Shaping a minibinder against an endonuclease

The site on this endonuclease posed a mixed chemical problem. Its strands and helices presented aliphatic and aromatic side chains among charged residues and polar backbone groups. A binder must shield such nonpolar surface from water without burying polar groups that have no partner.

The target sequence, which may be one domain of the enzyme, was: MVRQRFVYENGKLLYRHKAGRMPVGASAGTKHRKGYVQININGKFYQRSRLVWEYHNGPIPEGFEVDHINAVRDDDRIENLQLISHRDNVLKGGIQTGRSHNKSGFTGVFWNKQRNKYQAGITIDSVYIYLGLYPTAQEASLARKRYEKEVDWILLK

The starting 65-residue minibinder was: SKMKERTARIAFQIFLMLVFKPAGKNGEYSEELKKKVKKISDDYPDPEEKFNLVQRLIKEEEAKQ

Structure prediction before any mutation:
């Protein structure tokens, strides 16, 4: 869990515990080629932007990537991050019609391990929009369907 | 990648519905959050900026729960 290892501060992740040579409170990560910041955890490299997203929002749905809104690749402040689909989230006047396969069996619903709840989301024009956490997959699915219906009305006007 | 204006407007509209008319979570968001969201809706012309500001506020409130 990202929150077990780090504290978030203004786009940075600070160590909660000593990690090798890194003292408590040190900012994790190194800027690498192409400008992204990467963090080594147990010999494996992770994009800091992905860890910052997960810190705040839980697991990233399969088929999505974290995007920097202002295109500054080392600016990992949570308000500068959004999810985008790297496949088929073309919106044609409405809600995404792409196929997201997930283990809950409900479109746009997945288990959030950090919060022990089901997360609902909707993708519009390759941008993932968080719709909240729900105790059951059925409730998350119903919430998503409600917001889908409202969006359809907005687009038809 | 910059968010399309239409997408940002829809996303912000969705967050307004989430905060003021929550599905299955009625009463979970504070009156303080609702006031802040209303002020953002009234004071900011850029829908992408509004979306980002409100998303952050929602996440911060949920982290306190």
């Amino acid at each position: 869990m990202v929150r077990q290892r780090f504290v978030y501060e203004n786009g940075k992740l600070l160590y909660r515990h000593k990690a090798g040579r890194m003292p408590v409170g040190a900012s994790a990560g190194t800027k690498h080629r192409k400008g992204y910041v990467q963090i080594n955890i147990n010999g494996k490299f992770y994009q800091r932007s992905r860890l910052v997203w997960e810190y705040h929002n839980g697991p990233i749905p399969e088929g999505f990537e974290v995007d920097h809104i202002n295109a500054v690749r080392d600016d990992d402040r949570i308000e500068n991050l959004q999810l985008i689909s790297h496949r088929d989230n073309v919106l044609k006047g409405g809600i995404q019609t792409g196929r997201s396969h997930n283990k809950s069996g409900f479109t746009g619903v997945f288990w959030n391990k950090q919060r022990n709840k089901y997360q609902a989301g909707i993708t519009i024009d390759s941008v993932y929009i968080y719709l909240g956490l729900y105790p059951t997959a059925q409730e998350a699915s119903l919430a998503r369907k409600r917001y889908e219906k409202e969006v359809d009305w907005i687009l038809l006007k | 990648s910059k968010m399309k204006e239409r997408t940002a407007r829809i996303a912000f509209q969705i967050f307004l519905m989430l905060v003021f008319k929550p599905a299955g979570k009625n009463g979970e968001y504070s009156e303080e959050l609702k006031k802040k969201v209303k002020k953002i809706s009234d004071d900011y012309p850029d829908p992408e900026e509004k979306f980002n500001l409100v998303q952050r506020l929602i996440k911060e409130e949920e982290a306190k729960q």

All structures were modelled, and calculation rather than experiment decided whether a substitution strengthened, weakened or maintained binding. Each design was built on the best design so far and compared with it. Substitutions always refer to the binder.

1. K59M left predicted affinity about the same. In binder helix 3, K59 had hydrogen-bonded to target N57 and rested against target Y130. Methionine kept only a contact with N57, suggesting that the lysine's hydrogen bond was worth little overall. The starting design stayed in place.

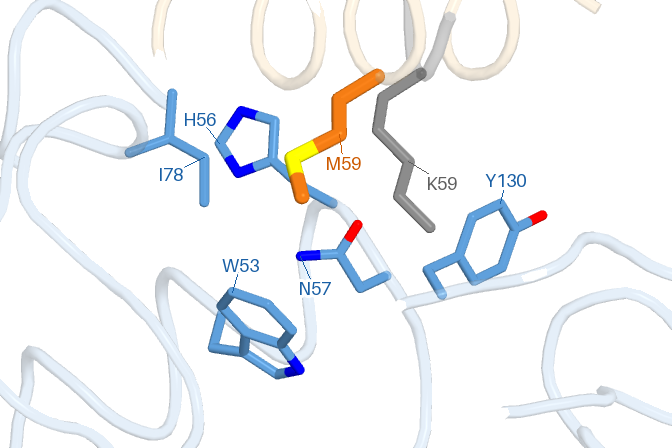
K59M near target W53, N57 and Y130, with the old side chain gray, the new one orange and target residues blue. Only one of the repeated predictions is pictured each time, with dashes for its possible hydrogen bonds; some don't hold up in repeat predictions, and the text doesn't count them.

2. E62D came out ahead in the prediction. The shorter acid in helix 3 kept its hydrogen bond to target Y130 and also met target L133. The binder shifted: its Q55 gained a hydrogen bond to the Y130 backbone and its A63 reached target R115, while its I10, K21 and A23 lost contacts with target I124, R146 and A143, respectively. Aspartate may have let helix 3 settle closer to the target strand. E62D was carried forward.

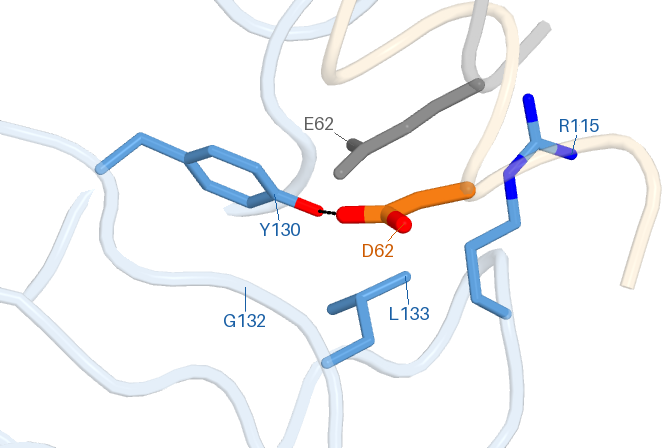
E62D with target R115, Y130, G132 and L133.

3. M3F/A11V was expected to reduce affinity. In the binder's opening loop, M3 had lain against target V127, whereas phenylalanine met the acidic target D125, probably a poorer partner for a nonpolar ring. In helix 1, valine touched target I129 as alanine had. The binder moved, and its A63 left target R115. Either substitution could have been responsible, and neither was kept.

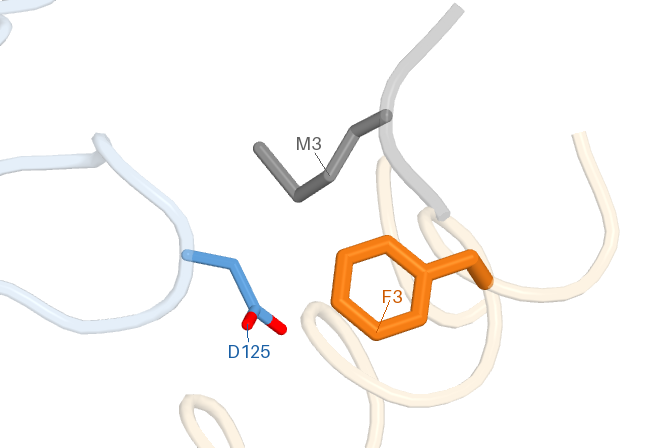
M3F beside target D125, with the old binder laid onto the new pose.

4. N52S/A63W made no appreciable difference to the prediction. In helix 3, N52 had lacked a steady partner, and serine only grazed target E79. Tryptophan extended position 63 from target R115 to target N57, G58, N112 and Q114, and its backbone hydrogen-bonded to R115. The wider footprint brought the pair no net benefit, so it was set aside.

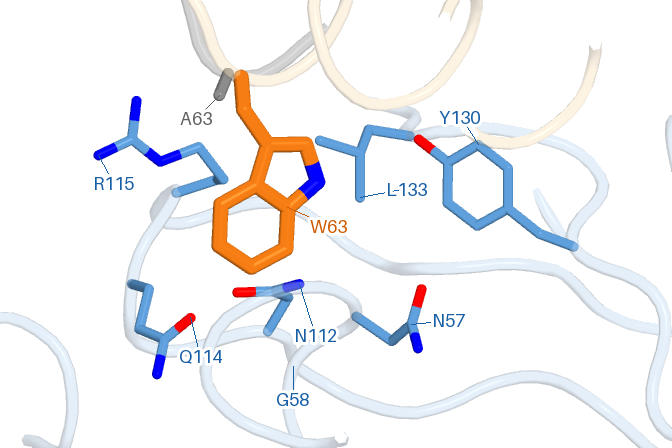
A63W among target N57, G58, N112, Q114 and R115.

5. K25A/K59M was favored by the calculation. Loop residue K25 had brushed target L133 and Y134, and alanine was similarly peripheral near target E139. Methionine gave up the hydrogen bond to target N57 but nestled among target W53, N57 and Y130, a partly aromatic setting suited to a flexible nonpolar chain. The backbone of binder S1 also gained hydrogen bonds to target D67, H68 and Q82. K59M alone had been neutral, but before E62D was present, so the gain could not be assigned to either substitution. Both were carried forward.

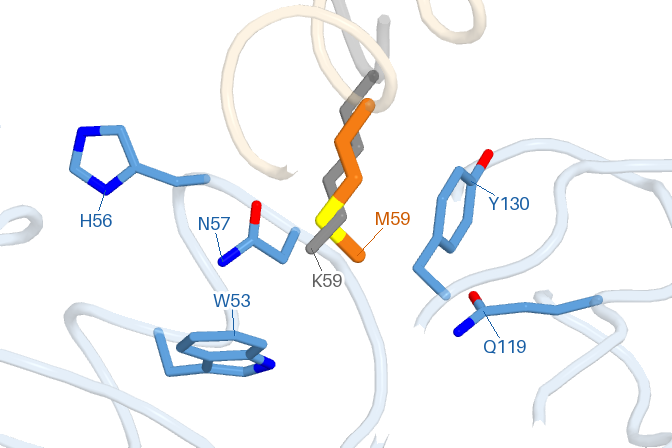
K59M with target W53, H56, N57, Q119 and Y130.

6. A25R was expected to preserve affinity. Arginine reached from the loop to target Y134, but neighboring binder N26 lost its contact with that ring. Binder R6 also traded a salt bridge with target D125 for a hydrogen bond to the backbone of target L155. These exchanges may have cancelled out, and alanine stayed.

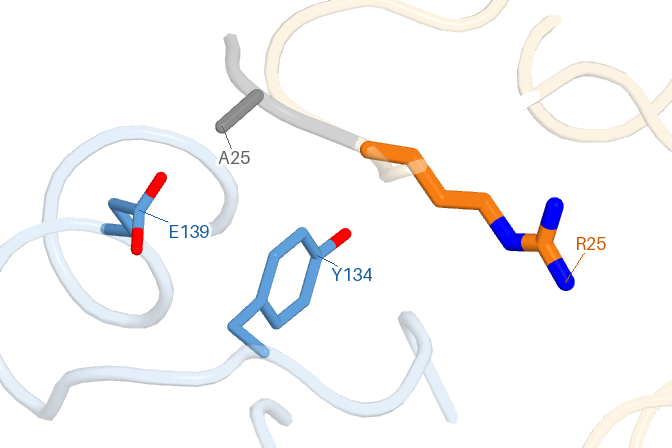
A25R near target Y134 and E139.

7. With M59W, predicted affinity decreased. Tryptophan touched target Y130 but lost methionine's contacts with target W53 and N57. The salt bridge from binder R56 to target E79 also disappeared, along with contacts at both ends of the binder. The large, rigid ring probably could not fit where methionine had, and M59 was retained.

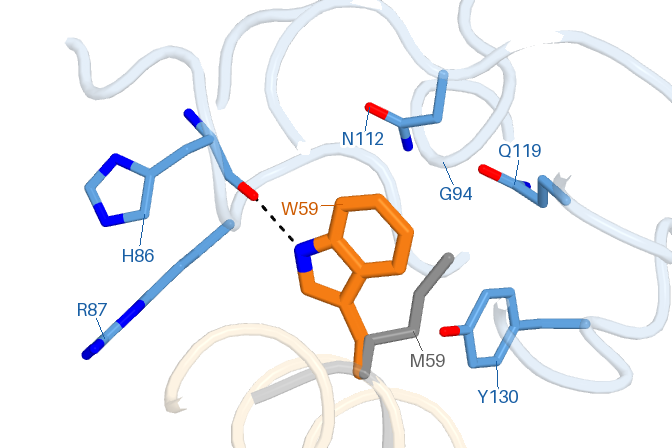
M59W with target N112, Q119 and Y130 among the residues drawn, and the old binder laid onto the new pose.

8. A63K came out behind in the prediction. Alanine, late in helix 3, had simply leaned on target R115. Lysine hydrogen-bonded to the backbone of target H56, and its own backbone bonded to R115, but its positive charge lay near target R3. Repulsion may have outweighed the new bonds, and the substitution was dropped.

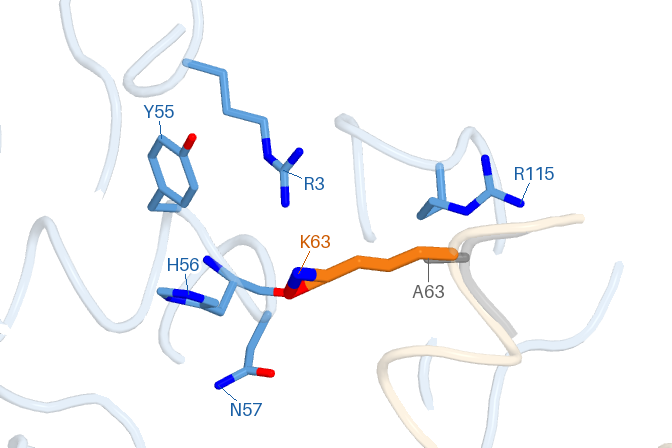
A63K near target R3, H56 and R115.

9. A23M/Q55V was strongly disfavored by the calculation. Loop residue A23 had sat against target R146, while Q55 in helix 3 had touched target Y130 and hydrogen-bonded to its backbone. The variant could not be placed reliably on the target, so its contacts were unknown. Valine cannot make glutamine's side-chain hydrogen bond, and methionine may have crowded the loop, but neither explanation was tested alone. Both substitutions were discarded.

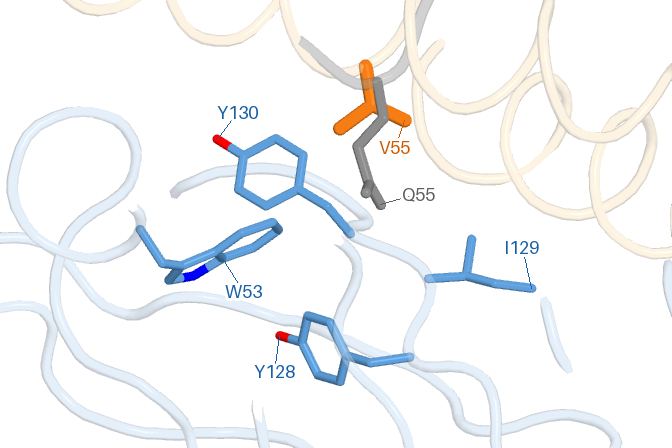
Q55V near target Y128, I129 and Y130, with the variant laid onto the earlier design's pose.

10. F15L was expected to enhance affinity. Leucine in helix 1 kept phenylalanine's contact with target I129. Binder L18 now reached target Y130, and binder Q55 added a hydrogen bond to the backbone of target Y128. Binder I14 lost target Y147, and binder R6 and R56 lost their salt bridges. A smaller nonpolar side chain may have allowed a snugger fit along the strand. This became the best design so far.

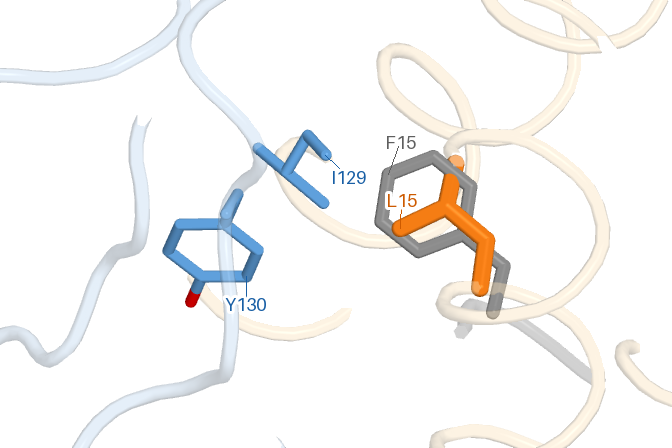
F15L beside target I129 and Y130.

11. A25K/M59I came out about level in the prediction. The restored loop lysine found no steady partner, and isoleucine kept target N57 and Y130 but not W53. Binder L18 and Q55 lost the contacts they had just gained, so the contacts did not readily explain the even result. The pair was not adopted.

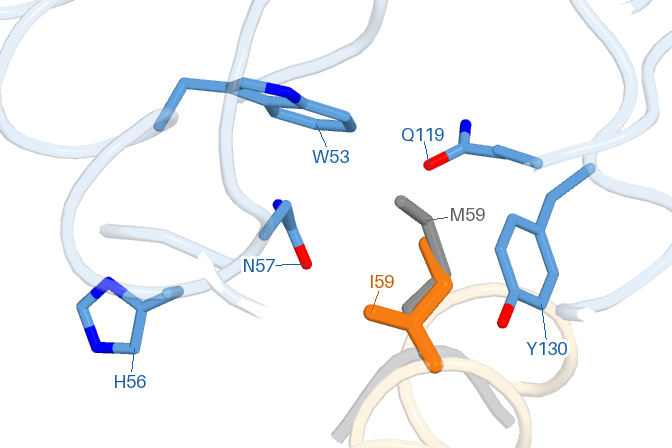
M59I with target W53, N57 and Y130.

12. With T7R, predicted affinity decreased sharply. Threonine in helix 1 had fitted against target I124, D125 and V127 while hydrogen-bonding to D125. Arginine made a salt bridge with D125 but lost V127, as did binder M3, and binder L18 left target Y130. Charge pairing apparently could not replace the fit of a compact side chain, so T7 stayed.

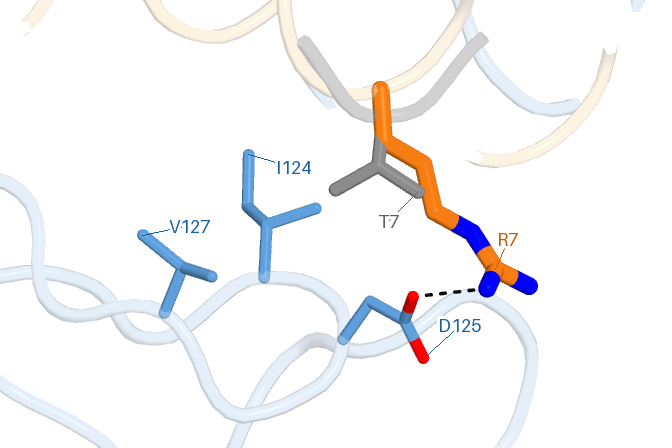
T7R against target I124, D125 and V127.

13. S1D/R56F was expected to give a weaker binder. The backbone of binder S1 had hydrogen-bonded to target D67, H68, I69 and Q82, whereas aspartate merely skimmed target M1, perhaps repelled by D67. In helix 3, R56 had lain along target I78 and E79, but phenylalanine made no lasting contact. Either loss could have mattered, and neither substitution was kept.

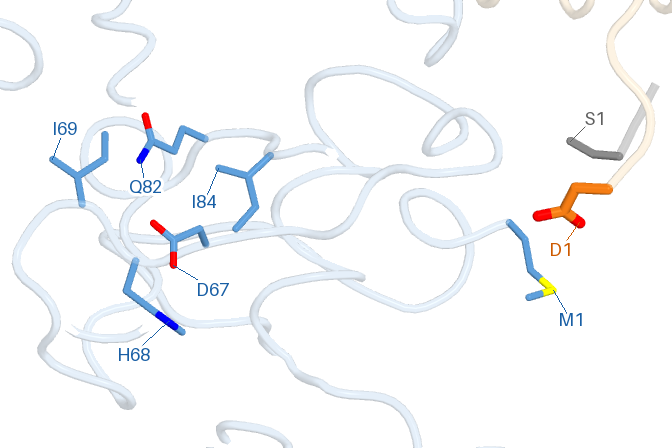
S1D with target M1, D67, H68, I69 and Q82.

14. G24Q was neutral in the calculation. Glycine and glutamine at this loop position both made only glancing contact with target R146. The added side chain seemed to offer the interface little, and glycine remained.

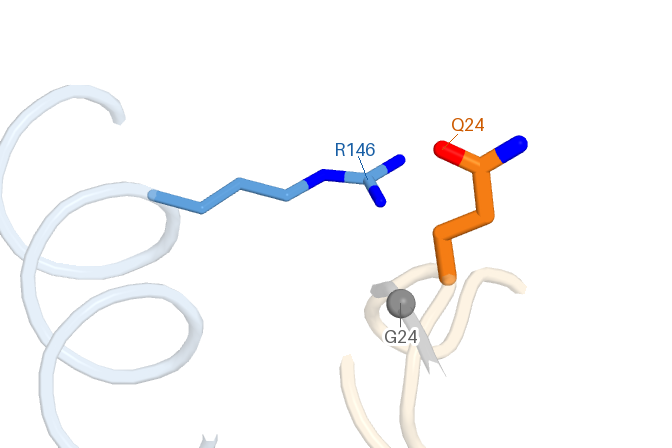
G24Q near target R146.

15. L15R fell far behind in the prediction. Arginine hydrogen-bonded to the backbone of target Y130 but gave up leucine's contact with target I129. Binder Q55 lost its bonds to the backbone of target Y128 and Y130, and binder T7 lost target V127. Arginine probably both uncovered nonpolar surface and competed with Q55 for the strand. Leucine was retained.

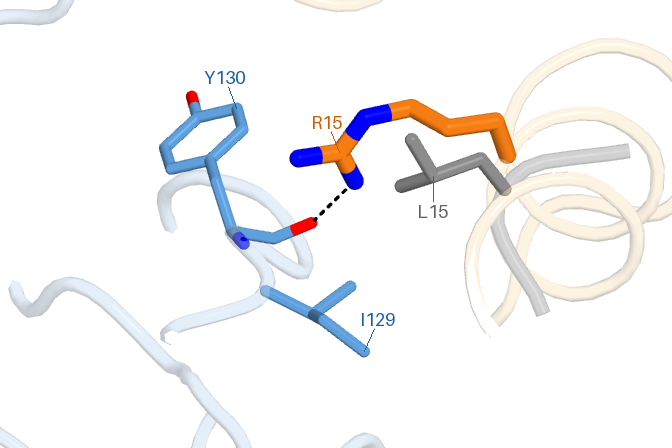
L15R beside target I129 and Y130.

16. Q55K/D62E was expected to reduce affinity greatly. Lysine had no stable contact where glutamine had bonded to the backbone of target Y128 and Y130. Glutamate kept its hydrogen bond to Y130 and gained a salt bridge with target R115, but lost target L133. Both helix 3 changes plausibly contributed: lysine cannot both donate and accept hydrogen bonds as an amide does, and design 2 had favored aspartate at 62. The pair was rejected.

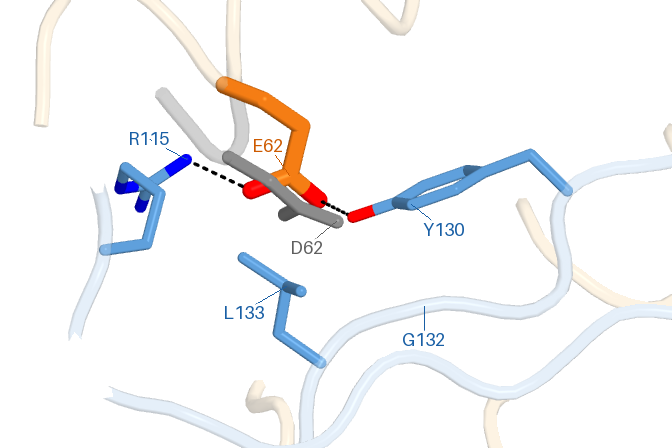
D62E with target R115, Y130, G132 and L133.

17. G24W was heavily disfavored by the calculation. Glycine had lightly touched target R146, while tryptophan found no consistent partner. Contacts along helix 1 rearranged: binder T7, L15 and M17 lost target I124, I129 and Y147, respectively, although binder L18 and V19 gained others. Since glutamine had been tolerated here, the ring's bulk was a likelier cause than the loss of glycine. G24 stayed.

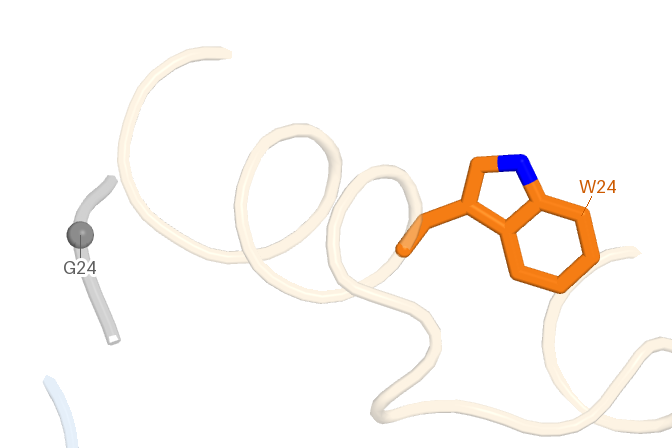
G24W with the old binder laid onto the new pose and no target residue close enough to be drawn.

The best design overall was design 10, which carried F15L/K25A/K59M/E62D. It was expected to be a much stronger binder than the start, and its interface was modelled with confidence.

Its sequence was: SKMKERTARIAFQILLMLVFKPAGANGEYSEELKKKVKKISDDYPDPEEKFNLVQRLIMEEDAKQ

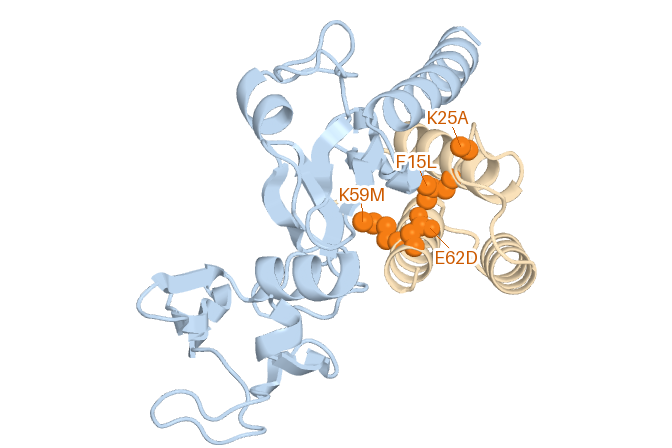
The whole final complex, with the target pale blue, the binder pale orange and side chains that differ from the start as orange spheres.

The predictions favored a binder that covered the target's nonpolar side chains from V127 to L131 while hydrogen-bonding to that strand's backbone. Binder A11, I14, L15 and F51 surrounded target I129, and binder M17 and L18 extended the cover to target Y147. Leucine was preferred to phenylalanine at binder position 15, and compact threonine to arginine at 7. In helix 3, the favored arrangement had an amide at 55 for the strand backbone, a short acid at 62 for target Y130, and a medium-sized nonpolar chain at 59. The backbone of binder S1 added hydrogen bonds around target H68, although positions 1 and 55 were only ever changed alongside others.

The calculations disfavored arginine at binder positions 7 and 15, tryptophan at 24 and 59, and lysine at 63 near target R3. A new salt bridge or hydrogen bond did not raise predicted affinity when it came at the expense of the fit along the strand.